Reshaping a nanobody against chemical-damaging agent resistance protein C

The surface that this nanobody covered on chemical-damaging agent resistance protein C consisted mostly of loops and strands, with a little helix. It mixed exposed leucines and valines with acidic side chains and backbone groups available for hydrogen bonding.

Target sequence: MSPMAKGANIALQRELPNLTGVVFGVDWETGGERVLDDNLTLLTVLVGANGQALSPQHVVYFNQLVSADLSTAQLEQALGSDDEQVEVELSEVPDEVAKVVFVLYLSEGSGSSRHLGQLKSLVVRLLNLDGGASIISSVDLADDLTSESALKLAELYRHAGQWKLRVLGMGYSSGLAGVAKEYGVPL

Starting nanobody: QVQLVESGGGSVQAGGSLRLSCVASGDIDLVNIYGWFRQAPGKEREGVAALSKSGDVLYYADSVKGRFTVSLDNAKNTVYLQMNSLKPEDTALYYCAARILRLGADEPPPGSTYWGQGTQVTVSA

A model of the two together, with the target as the first chain:
């Protein structure tokens, strides 16, 4: 299957009718730059129909490894080549959640001299939670980045009672603060 | 399969305390997260607290912060919820939950989350 371009979407359950859950994986390459590597963070937000996180406990990252509803959990240690992985048991995601949004950001500890444009490559993928088979992977999302310190990678969303994935690659010039403002999360 | 059995519910006056217990058995090596949930009559089920299998607290609901404490005794495979300064609004059926890691597990059981039957907590004004 060809890599998904920015803006592309896929109807997951049309492709895989028995799909109950997925793993969202992020594979970045920093070229060995340790400060950059040490400060990259995957953030997952469970977003309601009003465009806001359902609550502060519906945000998943290294300091809160599971959503309050338990459907979404970040692995403490990613398997295989991914740097971070998040399990989403789609069948257990509450009806109030309109979408699950995946964001990569650089923490404030990296300083103003670090940004996502320094990445050598950035690819996301989706695995079937049952057995770990690859469903999709993206094109390199780092190609167009310059000074951004946060990037909306992709989102899972419901359409006509089924789950879809959209690849985004949308940068935030204001970094994590822009993400927090958009989704109403206290980071 | 993971089996969860809650206990410790009951009736108490406002301002009182209760301690809930949840004994886990079965395929507990697959569990990475334990949680407490509650459902009041006419309301949706809500998350109360969760912790990792290593005992680290992952979250508390805002409505219970400072009043409730979740903990784990791995030697007894038992999750506790200490509930202090109870209010009538805390009246609910309280459920224990366990979430398993499915990626990389040999023959994982179906679904990611397992639930107990619940234990009733009733707080009188």
């Amino acid at each position: 299957m060809s890599p998904m371009a920015k803006g592309a979407n896929i109807a997951l359950q049309r492709e895989l009718p028995n799909l109950t859950g997925v793993v969202f994986g992020v594979d970045w390459e920093t070229g060995g730059e340790r400060v950059l590597d040490d400060n990259l963070t995957l953030l997952t937000v469970l977003v309601g129909a009003n465009g806001q996180a359902l609550s502060p406990q519906h945000v998943v990252y290294f300091n809160q490894l599971v959503s309050a509803d338990l459907s979404t959990a970040q692995l403490e240690q990613a398997l295989g080549s991914d740097d971070e992985q998040v399990e989403v048991e789609l069948s257990e995601v509450p009806d109030e959640v309109a979408k699950v949004v995946f964001v990569l950001y650089l923490s404030e500890g990296s300083g103003s001299s670090r940004h996502l444009g320094q990445l050598k490559s950035l690819v996301v993928r989706l695995l079937n939670l049952d057995g770990g088979a690859s469903i999709i992977s993206s094109v390199d999302l780092a190609d167009d980045l310059t000074s951004e310190s946060a990037l909306k990678l992709a989102e899972l969303y419901r359409h006509a009672g089924q789950w879809k994935l959209r690849v985004l690659g949308m940068g935030y010039s204001s970094g994590l603060a822009g993400v927090a403002k958009e989704y109403g999360v206290p980071l | 399969q993971v089996q969860l059995v809650e206990s410790g519910g009951g009736s108490v006056q406002a301002g009182g305390s209760l301690r809930l217990s949840c004994v886990a058995s079965g395929d507990i090596d697959l569990v990475n997260i334990y949680g407490w949930f509650r459902q009041a009559p006419g309301k949706e089920r809500e998350g109360v607290a969760a912790l990792s299998k290593s005992g680290d607290v992952l979250y508390y609901a805002d409505s219970v912060k400072g009043r409730f404490t979740v903990s784990l005794d791995n030697a007894k495979n038992t999750v506790y919820l200490q509930m202090n300064s109870l209010k009538p609004e805390d009246t609910a059926l309280y459920y224990c939950a366990a979430r398993i890691l499915r990626l990389g597990a040999d023959e994982p059981p179906p679904g990611s989350t397992y639930w107990g039957q619940g234990t009733q907590v009733t707080v009188s004004a």

All structures here were computer models, and every effect on binding was predicted from those models rather than measured. Residues are numbered sequentially along each chain, not by an antibody scheme.

At the start, the nanobody's CDR1, CDR2 and framework residue F37 lay along the target loop running from V66 to L70. CDR3 reached over the target's acidic E87, E89, E92 and D130 and the hydrophobic residues near them. Each mutant was built from the best design so far, called the incumbent, and compared with it.

1. The first swap was L103→Y in CDR3. The leucine had rested against target V23 and L79, with its backbone hydrogen-bonded to E87. Predicted binding was stronger, and the mutant became the incumbent. The tyrosine kept those interactions and also reached target L75, E87, L127 and G132, while binder L101 picked up contact with E87. The larger ring probably covered more of this mostly hydrophobic patch than leucine could.

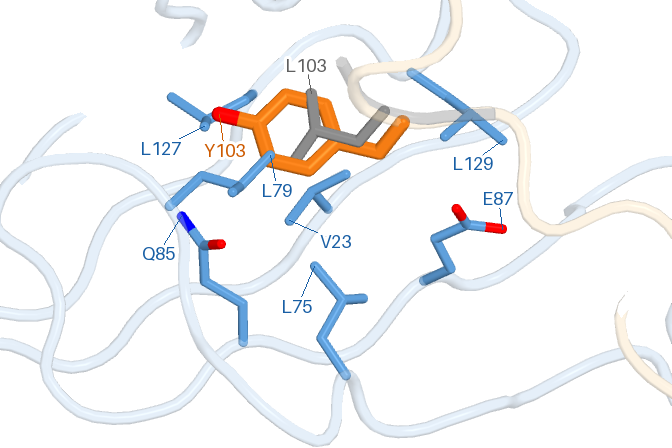
L103→Y, with the old side chain in gray, the new one in orange, and target residues V23, L75, L79, Q85, E87, L127 and L129 in blue. The close-ups each come from a single predicted structure, whose polar contacts are dashed; the discussion ignores those that don't recur across predictions.

2. R102→H changed the neighboring CDR3 residue. The arginine had formed salt bridges with target E89 and D130, hydrogen-bonded to T20, leaned on L129 and used its backbone to bond with E87. This mutant was predicted to bind far more weakly and was dropped. Histidine retained only the backbone bond and the L129 contact. Being shorter and mostly uncharged, it presumably could not serve the acidic pair as arginine had.

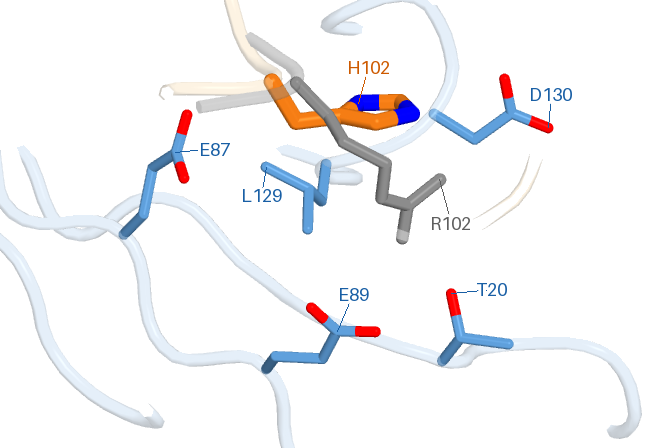
R102→H beside target T20, E87, E89, L129 and D130.

3. R99→Y replaced another CDR3 arginine, which had lain against target L70, hydrogen-bonded to the backbone of L70 and S71, and made a salt bridge with E87. Predicted binding became far weaker, so R99 stayed. The mutant could not be placed reliably on the target, leaving no new contacts to interpret. A likely cause was that tyrosine has neither arginine's positive charge nor its ability to donate several hydrogen bonds at once.

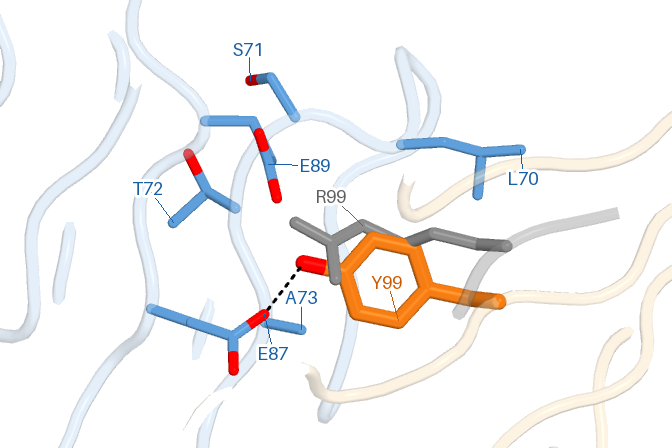
R99→Y with target L70, S71, T72, A73, E87 and E89.

4. G104→I put a side chain on a CDR3 glycine that had only grazed target L79. The swap strengthened predicted binding and was carried forward. Isoleucine settled against target L75 and L79, and elsewhere binder S112 gained a hydrogen bond to target E92. The branched side chain seems to have extended the hydrophobic contact already made by binder Y103 next door.

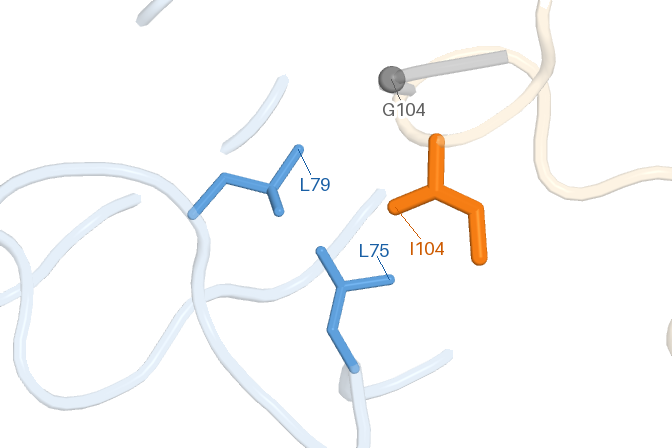
G104→I next to target L75 and L79.

5. This mutant combined Y59→R, R102→Y and Y103→G. In CDR2, Y59 had touched target Q57, Q64, V66 and A68 and hydrogen-bonded to the A68 backbone. R102 had held its salt bridges to target E89 and D130, and Y103 had covered target V23, L75, L79, L127 and L129. The result was far weaker predicted binding, and none of the swaps was kept. No dependable model of the complex emerged. Losing the salt bridges and the ring together could explain that, although the blame could not be divided among the swaps.

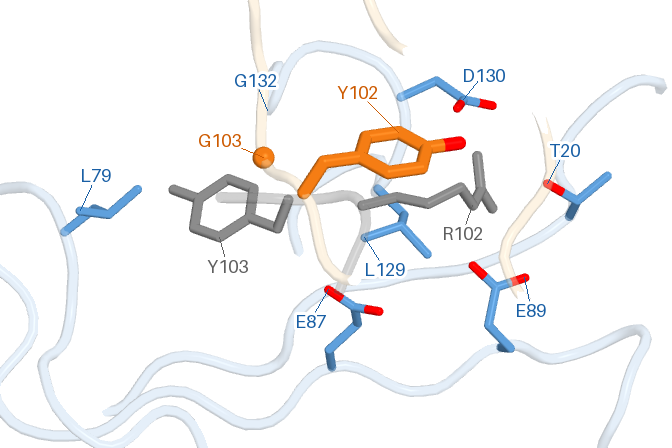
Y103→G and R102→Y, laid onto the earlier design's pose, with target T20, L79, E87, E89, L129, D130 and G132.

6. R102→M was made alone, at the arginine that engaged target T20, E87, E89, L129 and D130. Binding was predicted to be far weaker, and the incumbent stood. The position of this mutant on the target was too uncertain to read contacts from. Methionine is long and flexible but neutral, so together with the histidine result this suggested that the site needed arginine's charged, hydrogen-bonding tip as well as its reach.

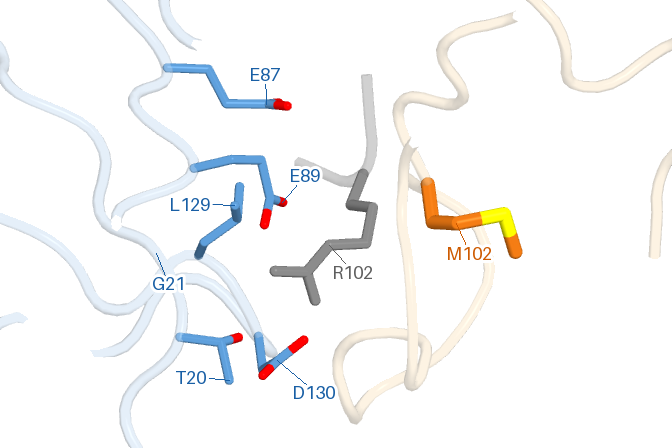
R102→M, laid onto the earlier design's pose, with target T20, G21, E87, E89, L129 and D130.

7. Y59→L exchanged the CDR2 tyrosine that contacted target Q57, Q64, V66 and A68 and hydrogen-bonded to the backbone of A68. Predicted binding came out stronger, making this the new incumbent. Leucine touched the same residues without the hydrogen bond, so that bond was evidently dispensable. The contacts alone did not explain the gain, though a smaller aliphatic side chain may have fitted the loop more comfortably.

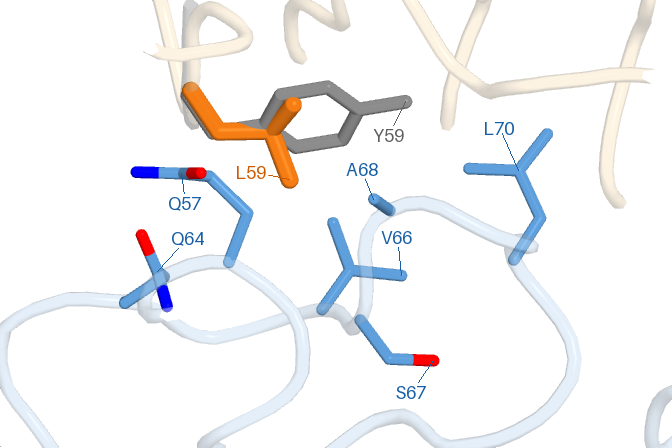
Y59→L among target Q57, Q64, V66, S67, A68 and L70.

8. A105→S altered a CDR3 alanine that had no consistent contact with the target. Predicted binding was essentially unchanged, and the alanine was retained. Serine found no lasting partner either. A small change at a position outside the contact surface probably had little to act on.

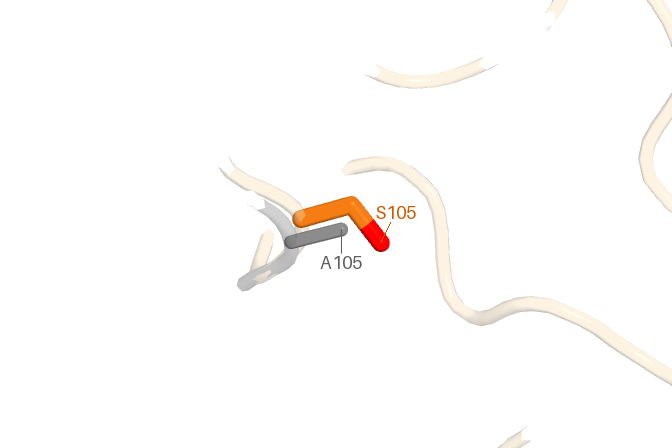
A105→S, with no target residue near enough to be drawn.

9. S52→L in CDR2 came together with D106→P and G111→S in CDR3. None of the original residues had held a steady contact with the target. The combination gave stronger predicted binding, and all three swaps passed into the incumbent. L52 only brushed target L65 and E76, while P106 and S111 made no persistent contact. Binder L58 gained contact with target L65, and binder Y103 lost one with target Q85. These shifts did not clearly account for the gain. Adding a proline and removing a glycine might have stiffened CDR3, but no single swap could be credited.

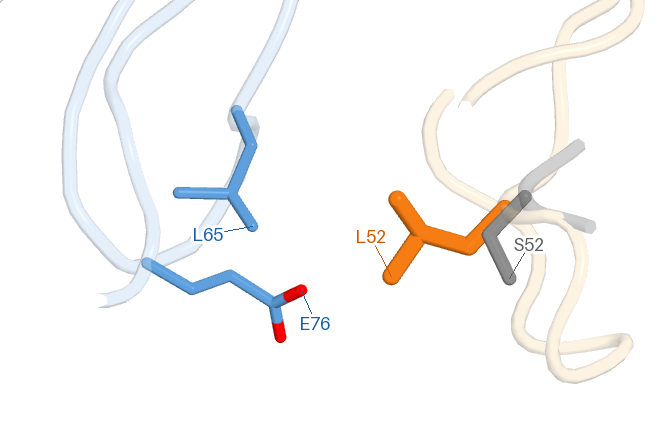
S52→L near target L65 and E76.

10. T113→K replaced a CDR3 threonine that had hydrogen-bonded to target E92. Predicted binding weakened, so the threonine remained. Lysine did form a salt bridge with target E92, lie against L70 and E92, and hydrogen-bond to the D69 backbone. However, binder F37 lost its contact with target A68, and binder S112 lost its hydrogen bond to E92. Accommodating the long side chain may have disturbed more than the new charge pair repaid.

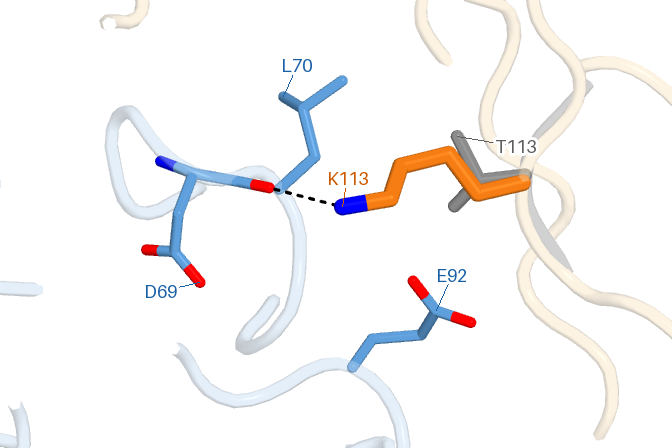
T113→K with target D69, L70 and E92.

11. L52→F revisited the CDR2 leucine that had been skimming target L65 and E76. The prediction was for weaker binding, and L52 was kept. Phenylalanine made fuller contact with target L65, so the contacts offered no clear reason for the loss. Possibly the rigid ring was awkward to fit at this edge of the interface.

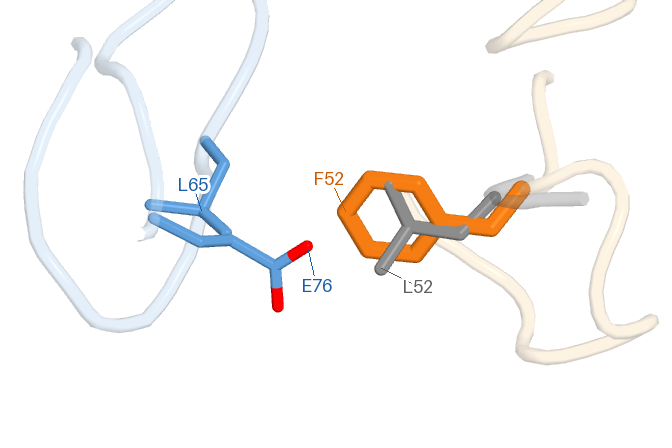
L52→F alongside target L65 and E76.

12. L59→H, R99→Q and Y103→L were made together. L59 had sat against target Q57, Q64, V66 and A68. R99 had linked target E87 with the backbone of L70 and S71, and Y103 had spanned the hydrophobic patch around target V23 and L79. Far weaker predicted binding followed, and the incumbent was unchanged. The modelling gave no trustworthy arrangement of the complex. Mutants 1 and 3 made the loss of the ring and of the arginine plausible causes, but the share of each swap, including the histidine, was unresolved.

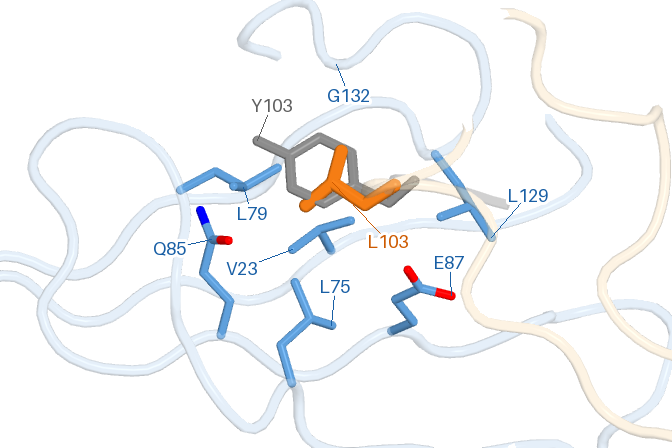
Y103→L with target V23, L75, L79, Q85, E87, L129 and G132.

13. L58→K changed a CDR2 leucine that had nestled against target L65 and V66. With lysine there, predicted binding was weaker, and the swap was discarded. The new side chain had no stable contact with the target. Those nonpolar residues offered nothing to pair with its charge, so the mutant probably gave up a hydrophobic contact for no return.

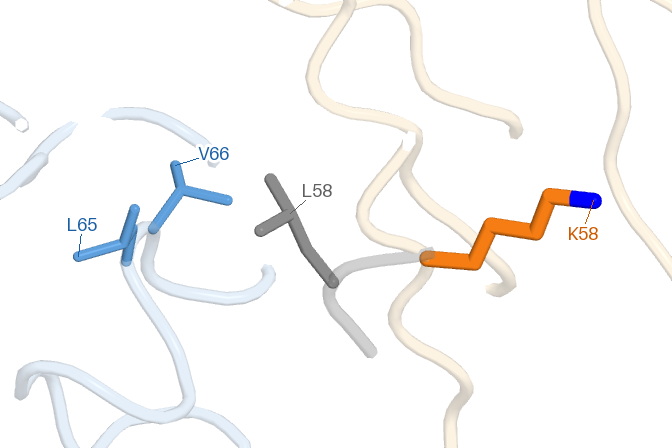
L58→K beside target L65 and V66.

14. Y103→F removed the hydroxyl from the ring that covered target V23, L75, L79, L127 and L129. Predicted binding stayed about the same, and the incumbent kept its tyrosine. Phenylalanine reproduced those contacts, along with the bond from its backbone to target E87. This implied that tyrosine's advantage over leucine came from the aromatic ring, with little help from the hydroxyl.

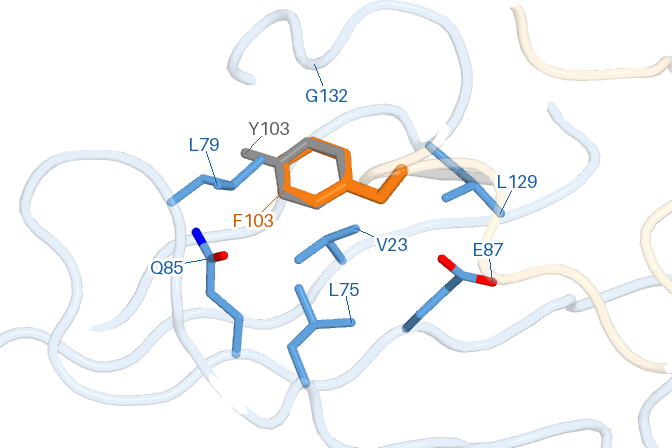
Y103→F among target V23, L75, L79, Q85, E87, L129 and G132.

15. L101→F enlarged a CDR3 leucine that had leaned on target E87. Binding was weaker in the prediction, so the leucine stayed. Phenylalanine touched target A73, Q74 and L75 as well as E87. Meanwhile binder Y103 gained contact with target E87 but lost L129, and binder S112 lost its hydrogen bond to target E92. The extra bulk may have nudged CDR3 out of a better fit.

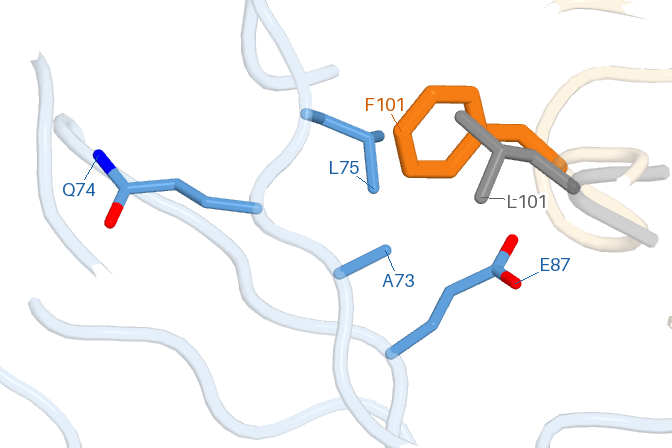
L101→F with target A73, Q74, L75 and E87.

The best design overall was mutant 9, which carried S52→L, Y59→L, L103→Y, G104→I, D106→P and G111→S. Its predicted binding was far stronger than that of the starting nanobody, and its interface was modelled with confidence.

Final nanobody: QVQLVESGGGSVQAGGSLRLSCVASGDIDLVNIYGWFRQAPGKEREGVAALLKSGDVLLYADSVKGRFTVSLDNAKNTVYLQMNSLKPEDTALYYCAARILRYIAPEPPPSSTYWGQGTQVTVSA

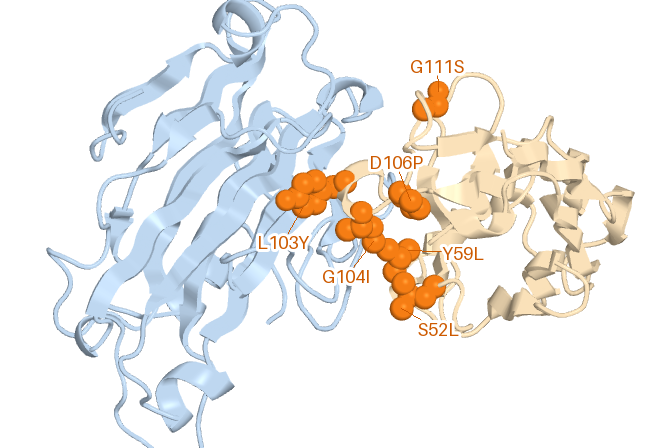
The whole final complex, with the target in pale blue, the binder in pale orange and the side chains that differ from the start as orange spheres.

For this target, the predictions favored a CDR3 that paired positive charge with hydrophobic bulk. Binder R99 engaged target E87 and the backbone of L70 and S71, while binder R102 engaged target E89, D130 and T20. Every mutant lacking either arginine had far weaker predicted binding. Beside them, the target's patch of V23, L75, L79, L127 and L129 suited an aromatic ring at binder position 103, either tyrosine or phenylalanine, with isoleucine at 104.

Along the target loop around V66, the predictions favored leucines at binder positions 58 and 59. Binder I33 and F37 also contacted that loop, and binder Y60 and D62 hydrogen-bonded to target Q57, although none of these was varied. The small polar S112 and T113 of the binder supplied hydrogen bonds in the area of target E89 and E92.

Besides replacing the arginines, the changes to avoid were lysine at binder position 58 or 113 and phenylalanine at 52 or 101. Apart from K58, each of these side chains added contacts of its own and still weakened predicted binding, so a new contact was worth judging alongside what happened to the rest of the interface.